Scientist: This site on a protein-tyrosine-phosphatase from Actinomycetota sets acidic E104 and D106 beside basic R109 and R113, along with loops that mix greasy and polar side chains. How does a small helical binder satisfy such a varied surface?

The target is MSTDEIPLRDAPRPSDDGVRPMVVFLCTGNAARSVMAAAMLRARLGDDPVVSVASGGTHVLPGQPMSVRTRGALARHGLRDPFHRSHQLGPADVERASLILAMEPDHVRWMRRMHPEGASRTGSLRRVVRHLAPGGLGDLGPRVASMGLERVDVETWEEVVDPGAGDQSAYDAAADEIAVLTERLLARLFHP

The starting minibinder is MKRKSLEELYKEQFELIKQYFEAVLSSDDPDADDYEIKELQKQIAEVKKLIREREEEEERKNQ

The predicted pose of the binder on its target:
């Protein structure tokens, strides 16, 4: 399906006020999975969100656009994110984040090794969606802490499969899964 | 025959991932079947497997 035939919406990119909670999505290159998740969550939150959203990677060539196949996958969901540029996750991101959402166990292990100060706020997207206790954003910190994220034995079921060098269908499948996970995440973040 | 250290494997992984993204970005047709990109993906998967095996070995030694 051509993206010219589907109305596309820019995923919102409101300024961060430094005060609201921040969710950071983390994958390897910040070119596919974390970009999909951030764009989709921003679209669900809208132009005046109560949660800030960012993304980054473990092994990044900085300043690059998302992969072409990621753009195609987002377009199937009616979205584009033309201002995305790849970002290496660093100490400032870790300090700012209320919650860091990894796409696979290896990303969690990378955080524990490279940024241990953020380990208690880092879990896989799949694990957090499954286990984050319901509540409001005002108690997000205690809710995250109750999961003991720095101590969990991360497991293979937590992986959102990396589309990697796969074709467009692999990227579309990853985006379809991430769309479901971000919808569930949003319900968990705010669900009383 | 000497086994690579975990630190050497992390360094190799980093270099392979950089090369992979550089190759992808230099392609005129991102949908093209590119042997170099596929070979790098294979090497990254192999290094990732070795890293996980060695991390598990080190964890057992520290029990």
């Amino acid at each position: 399906m051509s993206t010219d035939e589907i109305p596309l919406r820019d995923a919102p990119r409101p300024s961060d006020d430094g005060v609201r909670p921040m969710v950071v999505f983390l994958c390897t290159g910040n070119a596919a999975r974390s970009v999909m998740a951030a764009a989709m969550l921003r679209a669900r939150l809208g132009d005046d969100p109560v949660v800030s959203v960012a993304s980054g990677g473990t092994h990044v060539l900085p300043g690059q656009p998302m992969s072409v196949r990621t753009r195609g996958a987002l377009a199937r969901h009616g979205l584009r994110d033309p201002f995305h540029r790849s970002h290496q996750l660093g100490p400032a991101d870790v300090e700012r984040a209320s919650l860091i959402l990894a796409m696979e166990p290896d990303h969690v292990r990378w955080m524990r090794r490279m940024h241990p100060e953020g380990a208690s706020r880092t879990g896989s997207l799949r694990r957090v969606v499954r286990h984050l206790a319901p509540g409001g954003l005002g108690d997000l910190g205690p809710r995250v802490a109750s999961m003991g994220l720095e101590r969990v034995d991360v497991e293979t079921w937590e992986e959102v499969v990396d589309p990697g060098a796969g074709d467009q269908s692999a990227y579309d499948a990853a985006a379809d899964e991430i769309a479901v996970l971000t919808e569930r995440l949003l319900a968990r973040l705010f669900h009383p | 025959m000497k086994r690579k250290s975990l630190e050497e494997l992390y360094k190799e992984q980093f270099e392979l991932i950089k090369q992979y993204f550089e190759a992808v970005l230099s392609s005129d047709d991102p949908d093209a079947d590119d042997y170099e990109i596929k070979e790098l993906q294979k090497q990254i998967a192999e290094v990732k497997k070795l890293i996980r095996e060695r991390e598990e070995e080190e964890e057992r030694k520290n029990q």

Colleague: At the start, the binder's first helix lies mainly against the target's loops, its connecting loop reaches target V68 and R69, and its second helix faces the charged patch. All structures and effects here are computed rather than measured, with each effect resting on how a model rates the predicted interface.

Scientist: What does R3K do, near the binder's N-terminus?

Colleague: The predicted effect is neutral. Neither arginine nor lysine makes lasting contact with the target here, and the positive charge is preserved. The starting design remains the baseline, our best so far.

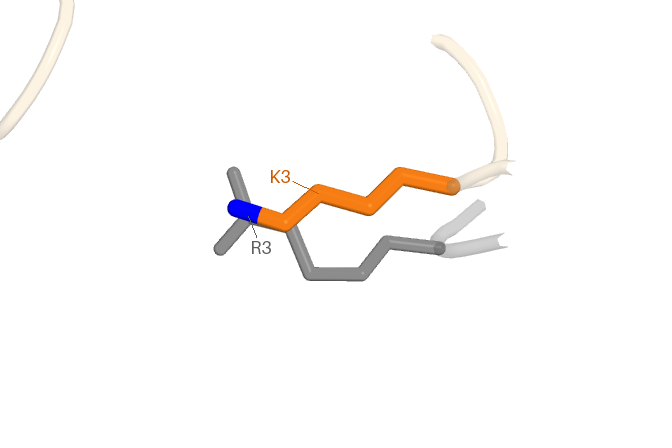
R3K is shown with no target residue near enough to draw; close-ups have the old side chain in gray, the new one in orange and target residues in blue. Dashes in these pictures mark polar contacts in a single prediction; some don't hold up in repeat predictions, and the text doesn't count them.

Scientist: And D31E, in the connecting loop?

Colleague: It is predicted to bind about as well, so the baseline stays. D31 forms a salt bridge with target R69, whereas the longer glutamate only grazes target R69 and Q168. That bridge seems dispensable, at least while the position stays acidic.

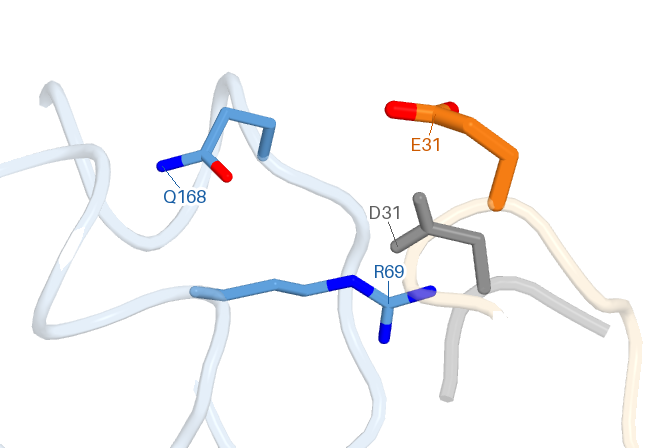
D31E is shown with target R69 and Q168.

Scientist: How does R52K fare, in the second helix?

Colleague: The predicted effect is strongly negative, and we keep arginine. R52 rests against target R109 despite their like charges. With lysine, the model cannot place the binder reliably. Flat guanidinium groups can stack on each other, so lysine may retain the repulsion while losing that fit.

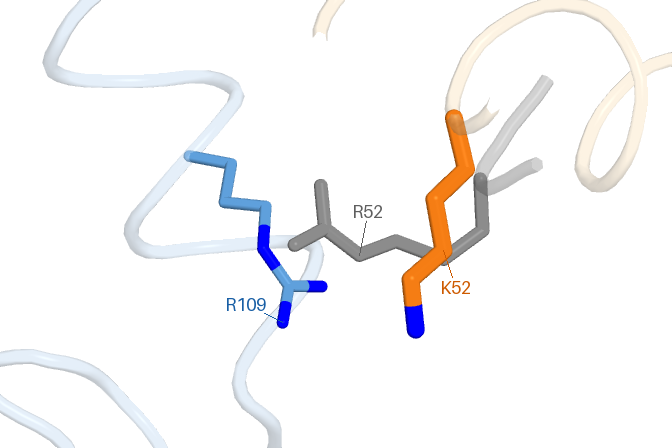
R52K is shown with target R109.

Scientist: What about K18I, in the first helix?

Colleague: This design is predicted to bind much better and becomes the baseline. K18 has no stable target contact, but isoleucine nestles against target V60 and L61. A branched hydrocarbon suits those nonpolar side chains, and covering them plausibly explains the gain. Binder Q13 also picks up a hydrogen bond to target H59, which may contribute.

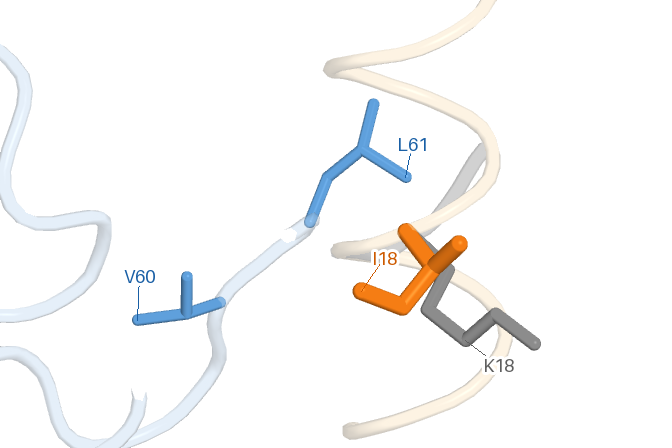
K18I is shown with target V60 and L61.

Scientist: With I18 in place, what does K48T do in the second helix?

Colleague: It is predicted to bind far worse and is set aside. K48 makes salt bridges with target E104 and D106 and lies against D106. Threonine is short and uncharged, so it cannot supply that pairing, and the modelled binding position becomes uncertain.

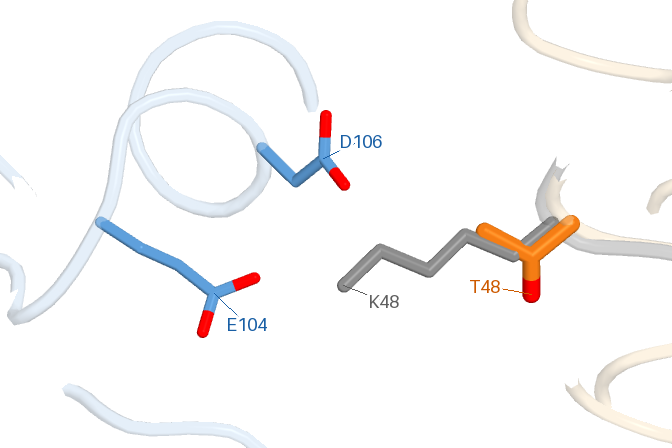
K48T is laid onto the earlier design's pose, with target E104 and D106.

Scientist: Back in the first helix, what about F14Q?

Colleague: Predicted binding is essentially unchanged, and F14 stays. Glutamine leans on target H59 as phenylalanine does, which suggests that this contact does not require an aromatic ring.

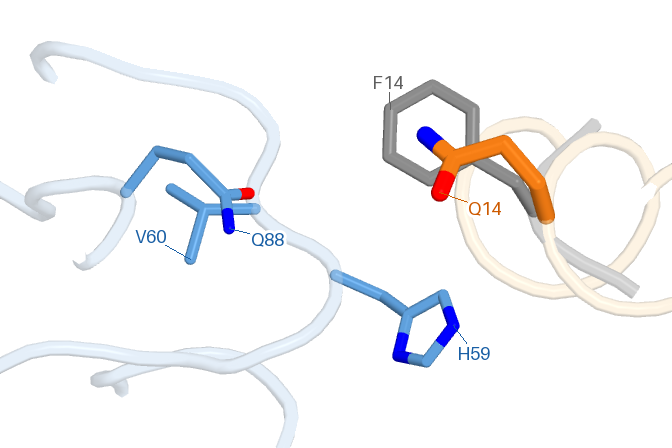
F14Q is shown with target H59, V60 and Q88.

Scientist: And E22L, further along that helix?

Colleague: The predicted effect is neutral, so we retain E22. Both side chains touch target L61. Glutamate's methylene groups may already provide what nonpolar contact is useful here, leaving leucine little to add.

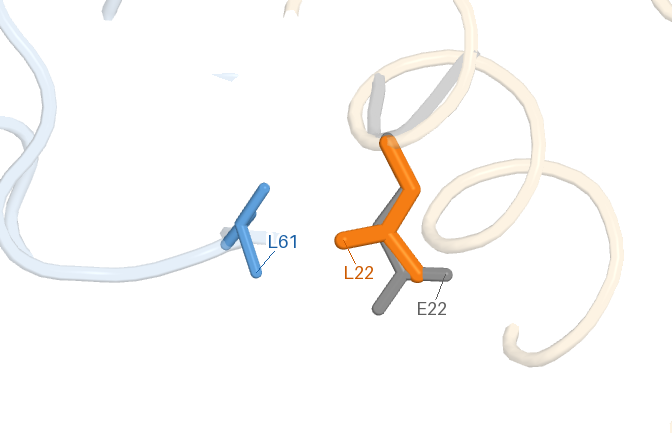
E22L is shown with target L61.

Scientist: What happens with K48R?

Colleague: The predicted effect is negative, and large, so lysine stays. Arginine keeps the positive charge, yet the model finds no dependable arrangement for the complex. Charge alone appears insufficient: lysine's compact ammonium tip may fit target E104 and D106 in a way the broader guanidinium cannot.

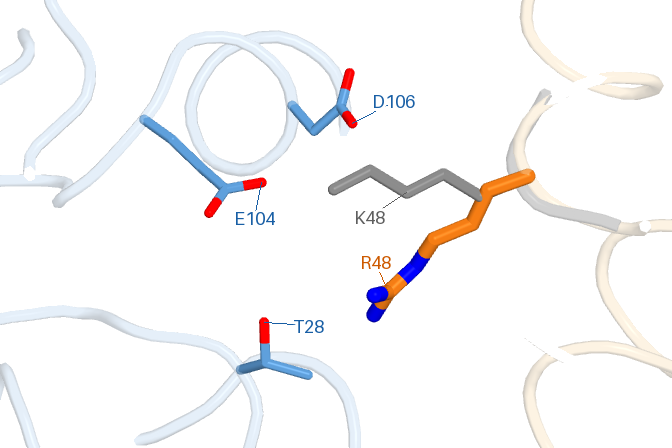
K48R is laid onto the earlier design's pose, with target T28, E104 and D106.

Scientist: And K48Y?

Colleague: It too is predicted to bind much worse and is dropped. Tyrosine offers bulk and a hydroxyl, but no charge for the salt bridges to target E104 and D106, and the binder's placement is again unresolved. Together, these replacements suggest that both lysine's charge and its shape matter.

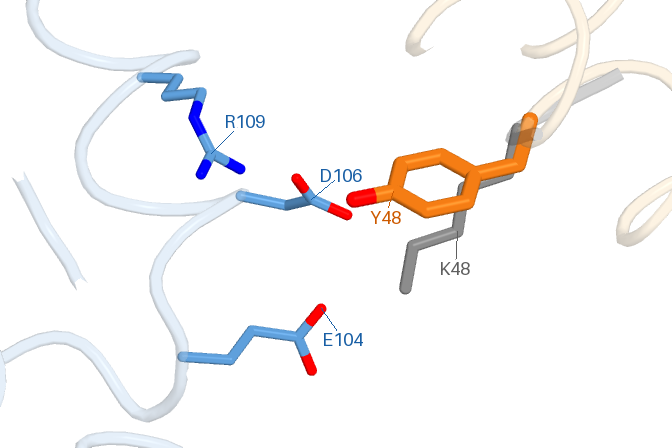
K48Y is laid onto the earlier design's pose, with target E104, D106 and R109.

Scientist: What does R52F do?

Colleague: The predicted effect is sharply negative, leaving the baseline as it is. Phenylalanine removes the like charge beside target R109 and could in principle stack on it, but no trustworthy complex emerges. Since neither a ring nor lysine substitutes, arginine's combination of reach and a flat, polar tip may be what counts.

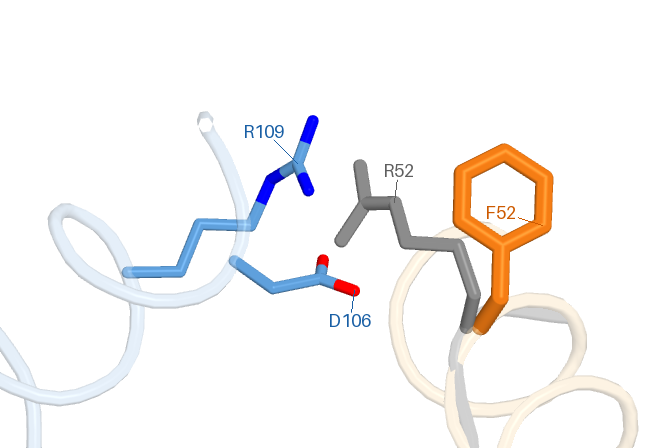
R52F is laid onto the earlier design's pose, with target D106 and R109.

Scientist: How about Y20E, in the first helix?

Colleague: This one is predicted to bind far worse, and Y20 is kept. The tyrosine hydrogen bonds to the backbone of target G164 in the starting design, but only brushes target G164 and A165 in the baseline. With glutamate, the docking is uncertain. So light a contact hardly explains the loss; perhaps the ring also supports the binder's own fold.

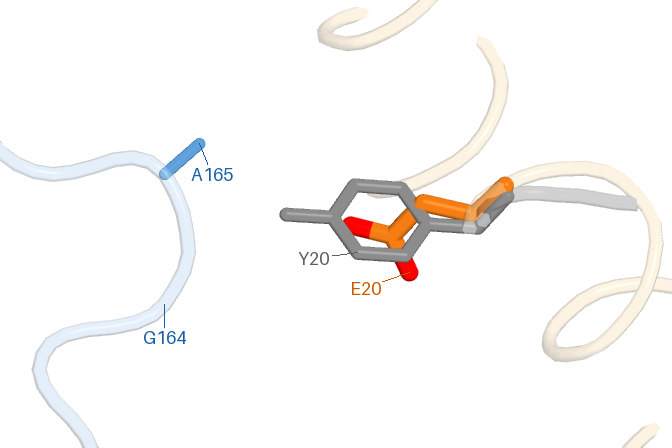
Y20E is laid onto the earlier design's pose, with target G164 and A165.

Scientist: And E55D, late in the second helix?

Colleague: The predicted effect is strongly negative, so E55 remains. Glutamate just reaches target R109, while the shorter aspartate has no persistent target contact. Elsewhere, binder Q13 loses its hydrogen bond to target H59, and binder D31 its salt bridge to target R69. The local contact seems too small to explain this. Aspartate is less favorable in helices and might shift how the whole binder sits.

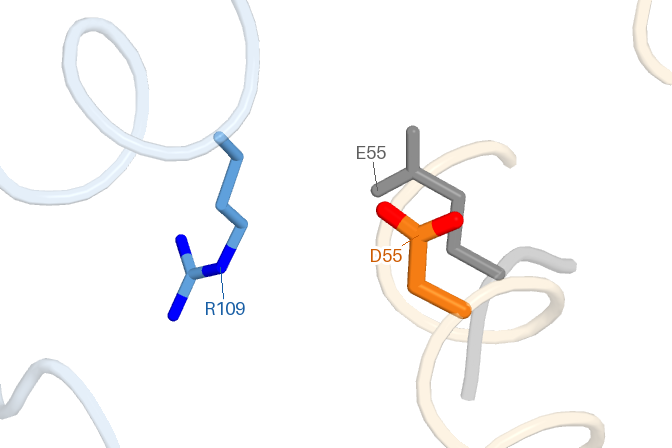
E55D is shown with target R109.

Scientist: What comes of I17K, in the first helix?

Colleague: It is predicted to bind much worse, and we stay with isoleucine. I17 sits against target T28 and H59, and with lysine the model cannot settle on a binding position. The replacement probably trades a snug nonpolar contact for a charge that is costly to bury.

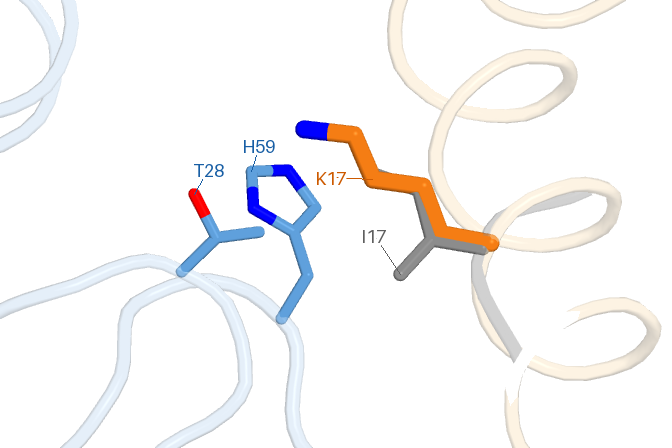
I17K is laid onto the earlier design's pose, with target T28 and H59.

Scientist: And Y10D, earlier in that helix?

Colleague: A large negative effect is predicted, so Y10 stays. Its side chain lies against target R113, and aromatic rings make good partners for arginine. Aspartate offers an opposite charge, but the resulting complex is poorly defined. It may be too short to pair with R113, and it gives up the ring's broad surface.

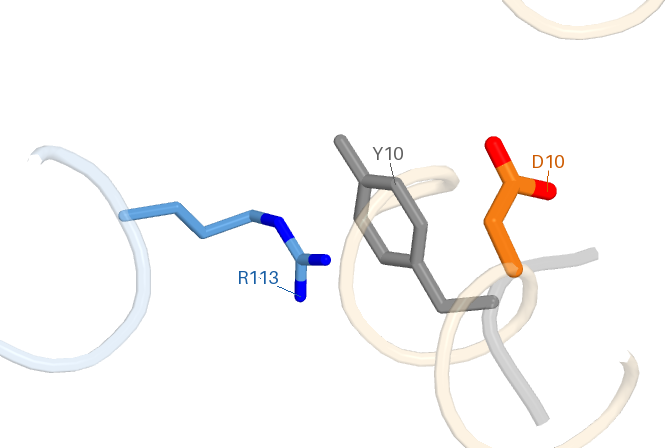
Y10D is laid onto the earlier design's pose, with target R113.

Scientist: What does L25Y do, near the end of the first helix?

Colleague: The design is predicted to bind better, and Y25 joins I18 in the baseline. Leucine contacts target Q64. Tyrosine keeps that contact, extends to target L61 and P65, and hydrogen bonds to the P65 backbone. A ring with a polar tip seems well matched to a loop that offers both nonpolar surface and exposed backbone.

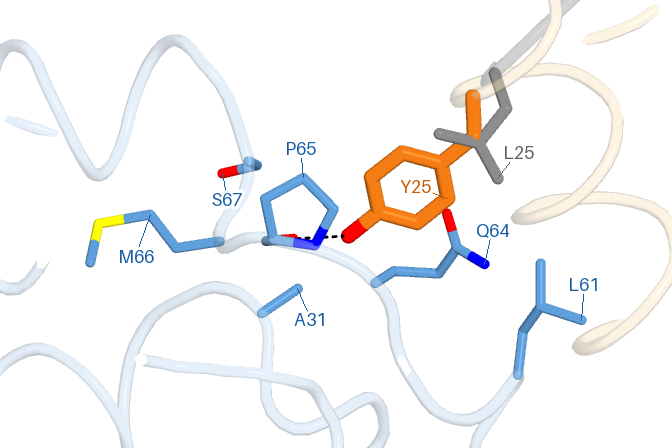
L25Y is shown with target A31, L61, Q64, P65, M66 and S67.

Scientist: From there, what about P30N in the connecting loop?

Colleague: The predicted effect is neutral, and proline is retained. P30 touches target V68 and hydrogen bonds through its backbone to target R69, whereas asparagine only skims R69. As with D31E, the loop appears able to give up a contact at little cost.

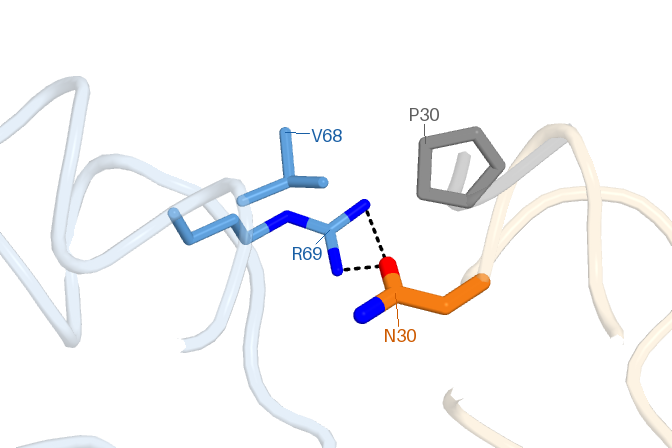
P30N is shown with target V68 and R69.

Scientist: And V24Y, in the first helix?

Colleague: It is predicted to bind about the same, so V24 stays. Valine has no regular target contact, while tyrosine meets target S67 and hydrogen bonds to the backbone of target V68. Binder F21 gains contact with target A31. Binder D31 settles against target R69 and makes a backbone hydrogen bond to it, while binder P30 loses its own. The rearrangement may offset what the new contacts offer.

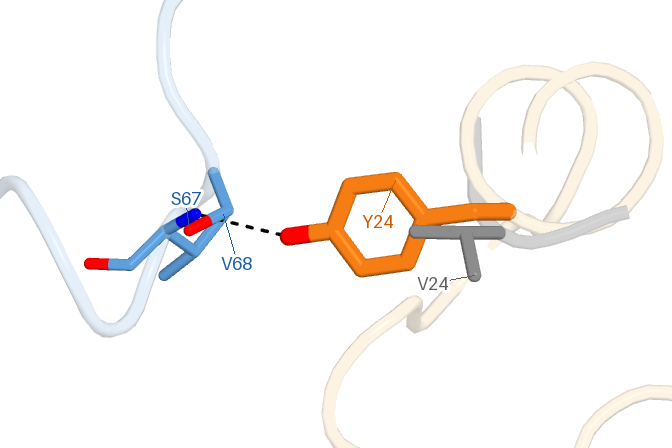
V24Y is shown with target S67 and V68.

Scientist: What about F14Y?

Colleague: No real change is predicted, and the baseline keeps F14. Tyrosine rests on target H59 just as phenylalanine does, with no apparent benefit from the hydroxyl. This fits the tolerance seen with glutamine.

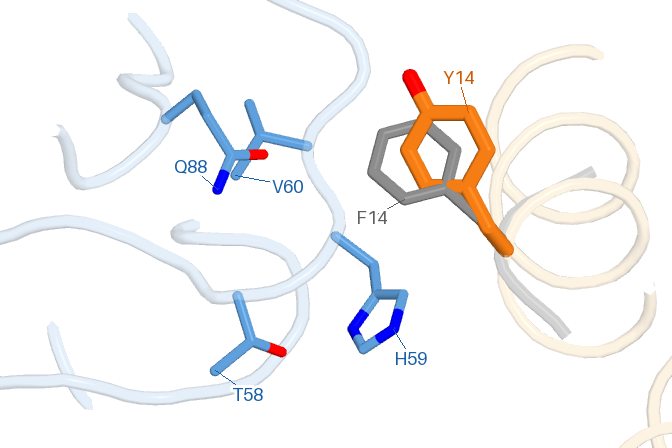
F14Y is shown with target T58, H59, V60 and Q88.

Scientist: Which design comes out best overall?

Colleague: The one carrying K18I+L25Y. It is predicted to bind much better than the starting design, and its interface is modelled with confidence.

Its sequence is MKRKSLEELYKEQFELIIQYFEAVYSSDDPDADDYEIKELQKQIAEVKKLIREREEEEERKNQ

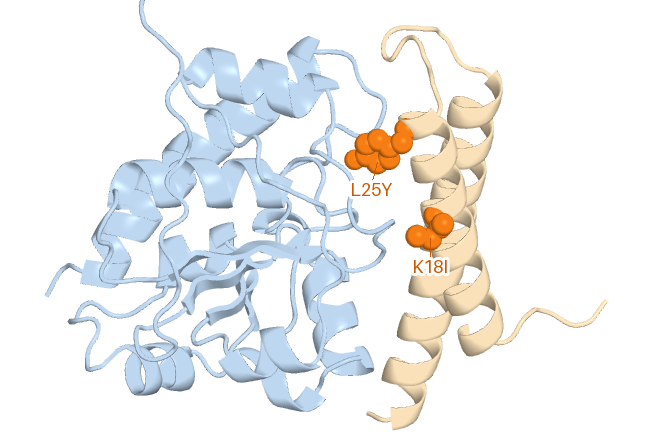
The whole final complex has the target in pale blue and the binder in pale orange, with the side chains changed by K18I+L25Y as orange spheres.

Scientist: So what does this target want from a binder?

Colleague: The predictions favor a first helix that covers the target's loops with well-fitted nonpolar and aromatic side chains. That means binder I17 against target T28 and H59, I18 against target V60 and L61, and Y25 along target L61, Q64 and P65, with a hydrogen bond to the backbone. Binder F21 also contacts this region, though no replacement tests it.

At the charged patch, they favor specific side chains: binder K48 for target E104 and D106, R52 beside target R109, and the ring of Y10 against target R113. Binder Y20 and E55 are worth keeping despite their faint contacts. Binder positions 3, 14, 22, 24, 30 and 31 tolerate the replacements tried, without predicted gain.

The predictions argue against lysine at binder position 17, against trading Y10 or Y20 for an acid, and against assuming that a replacement of the same charge is harmless at 48, 52 or 55.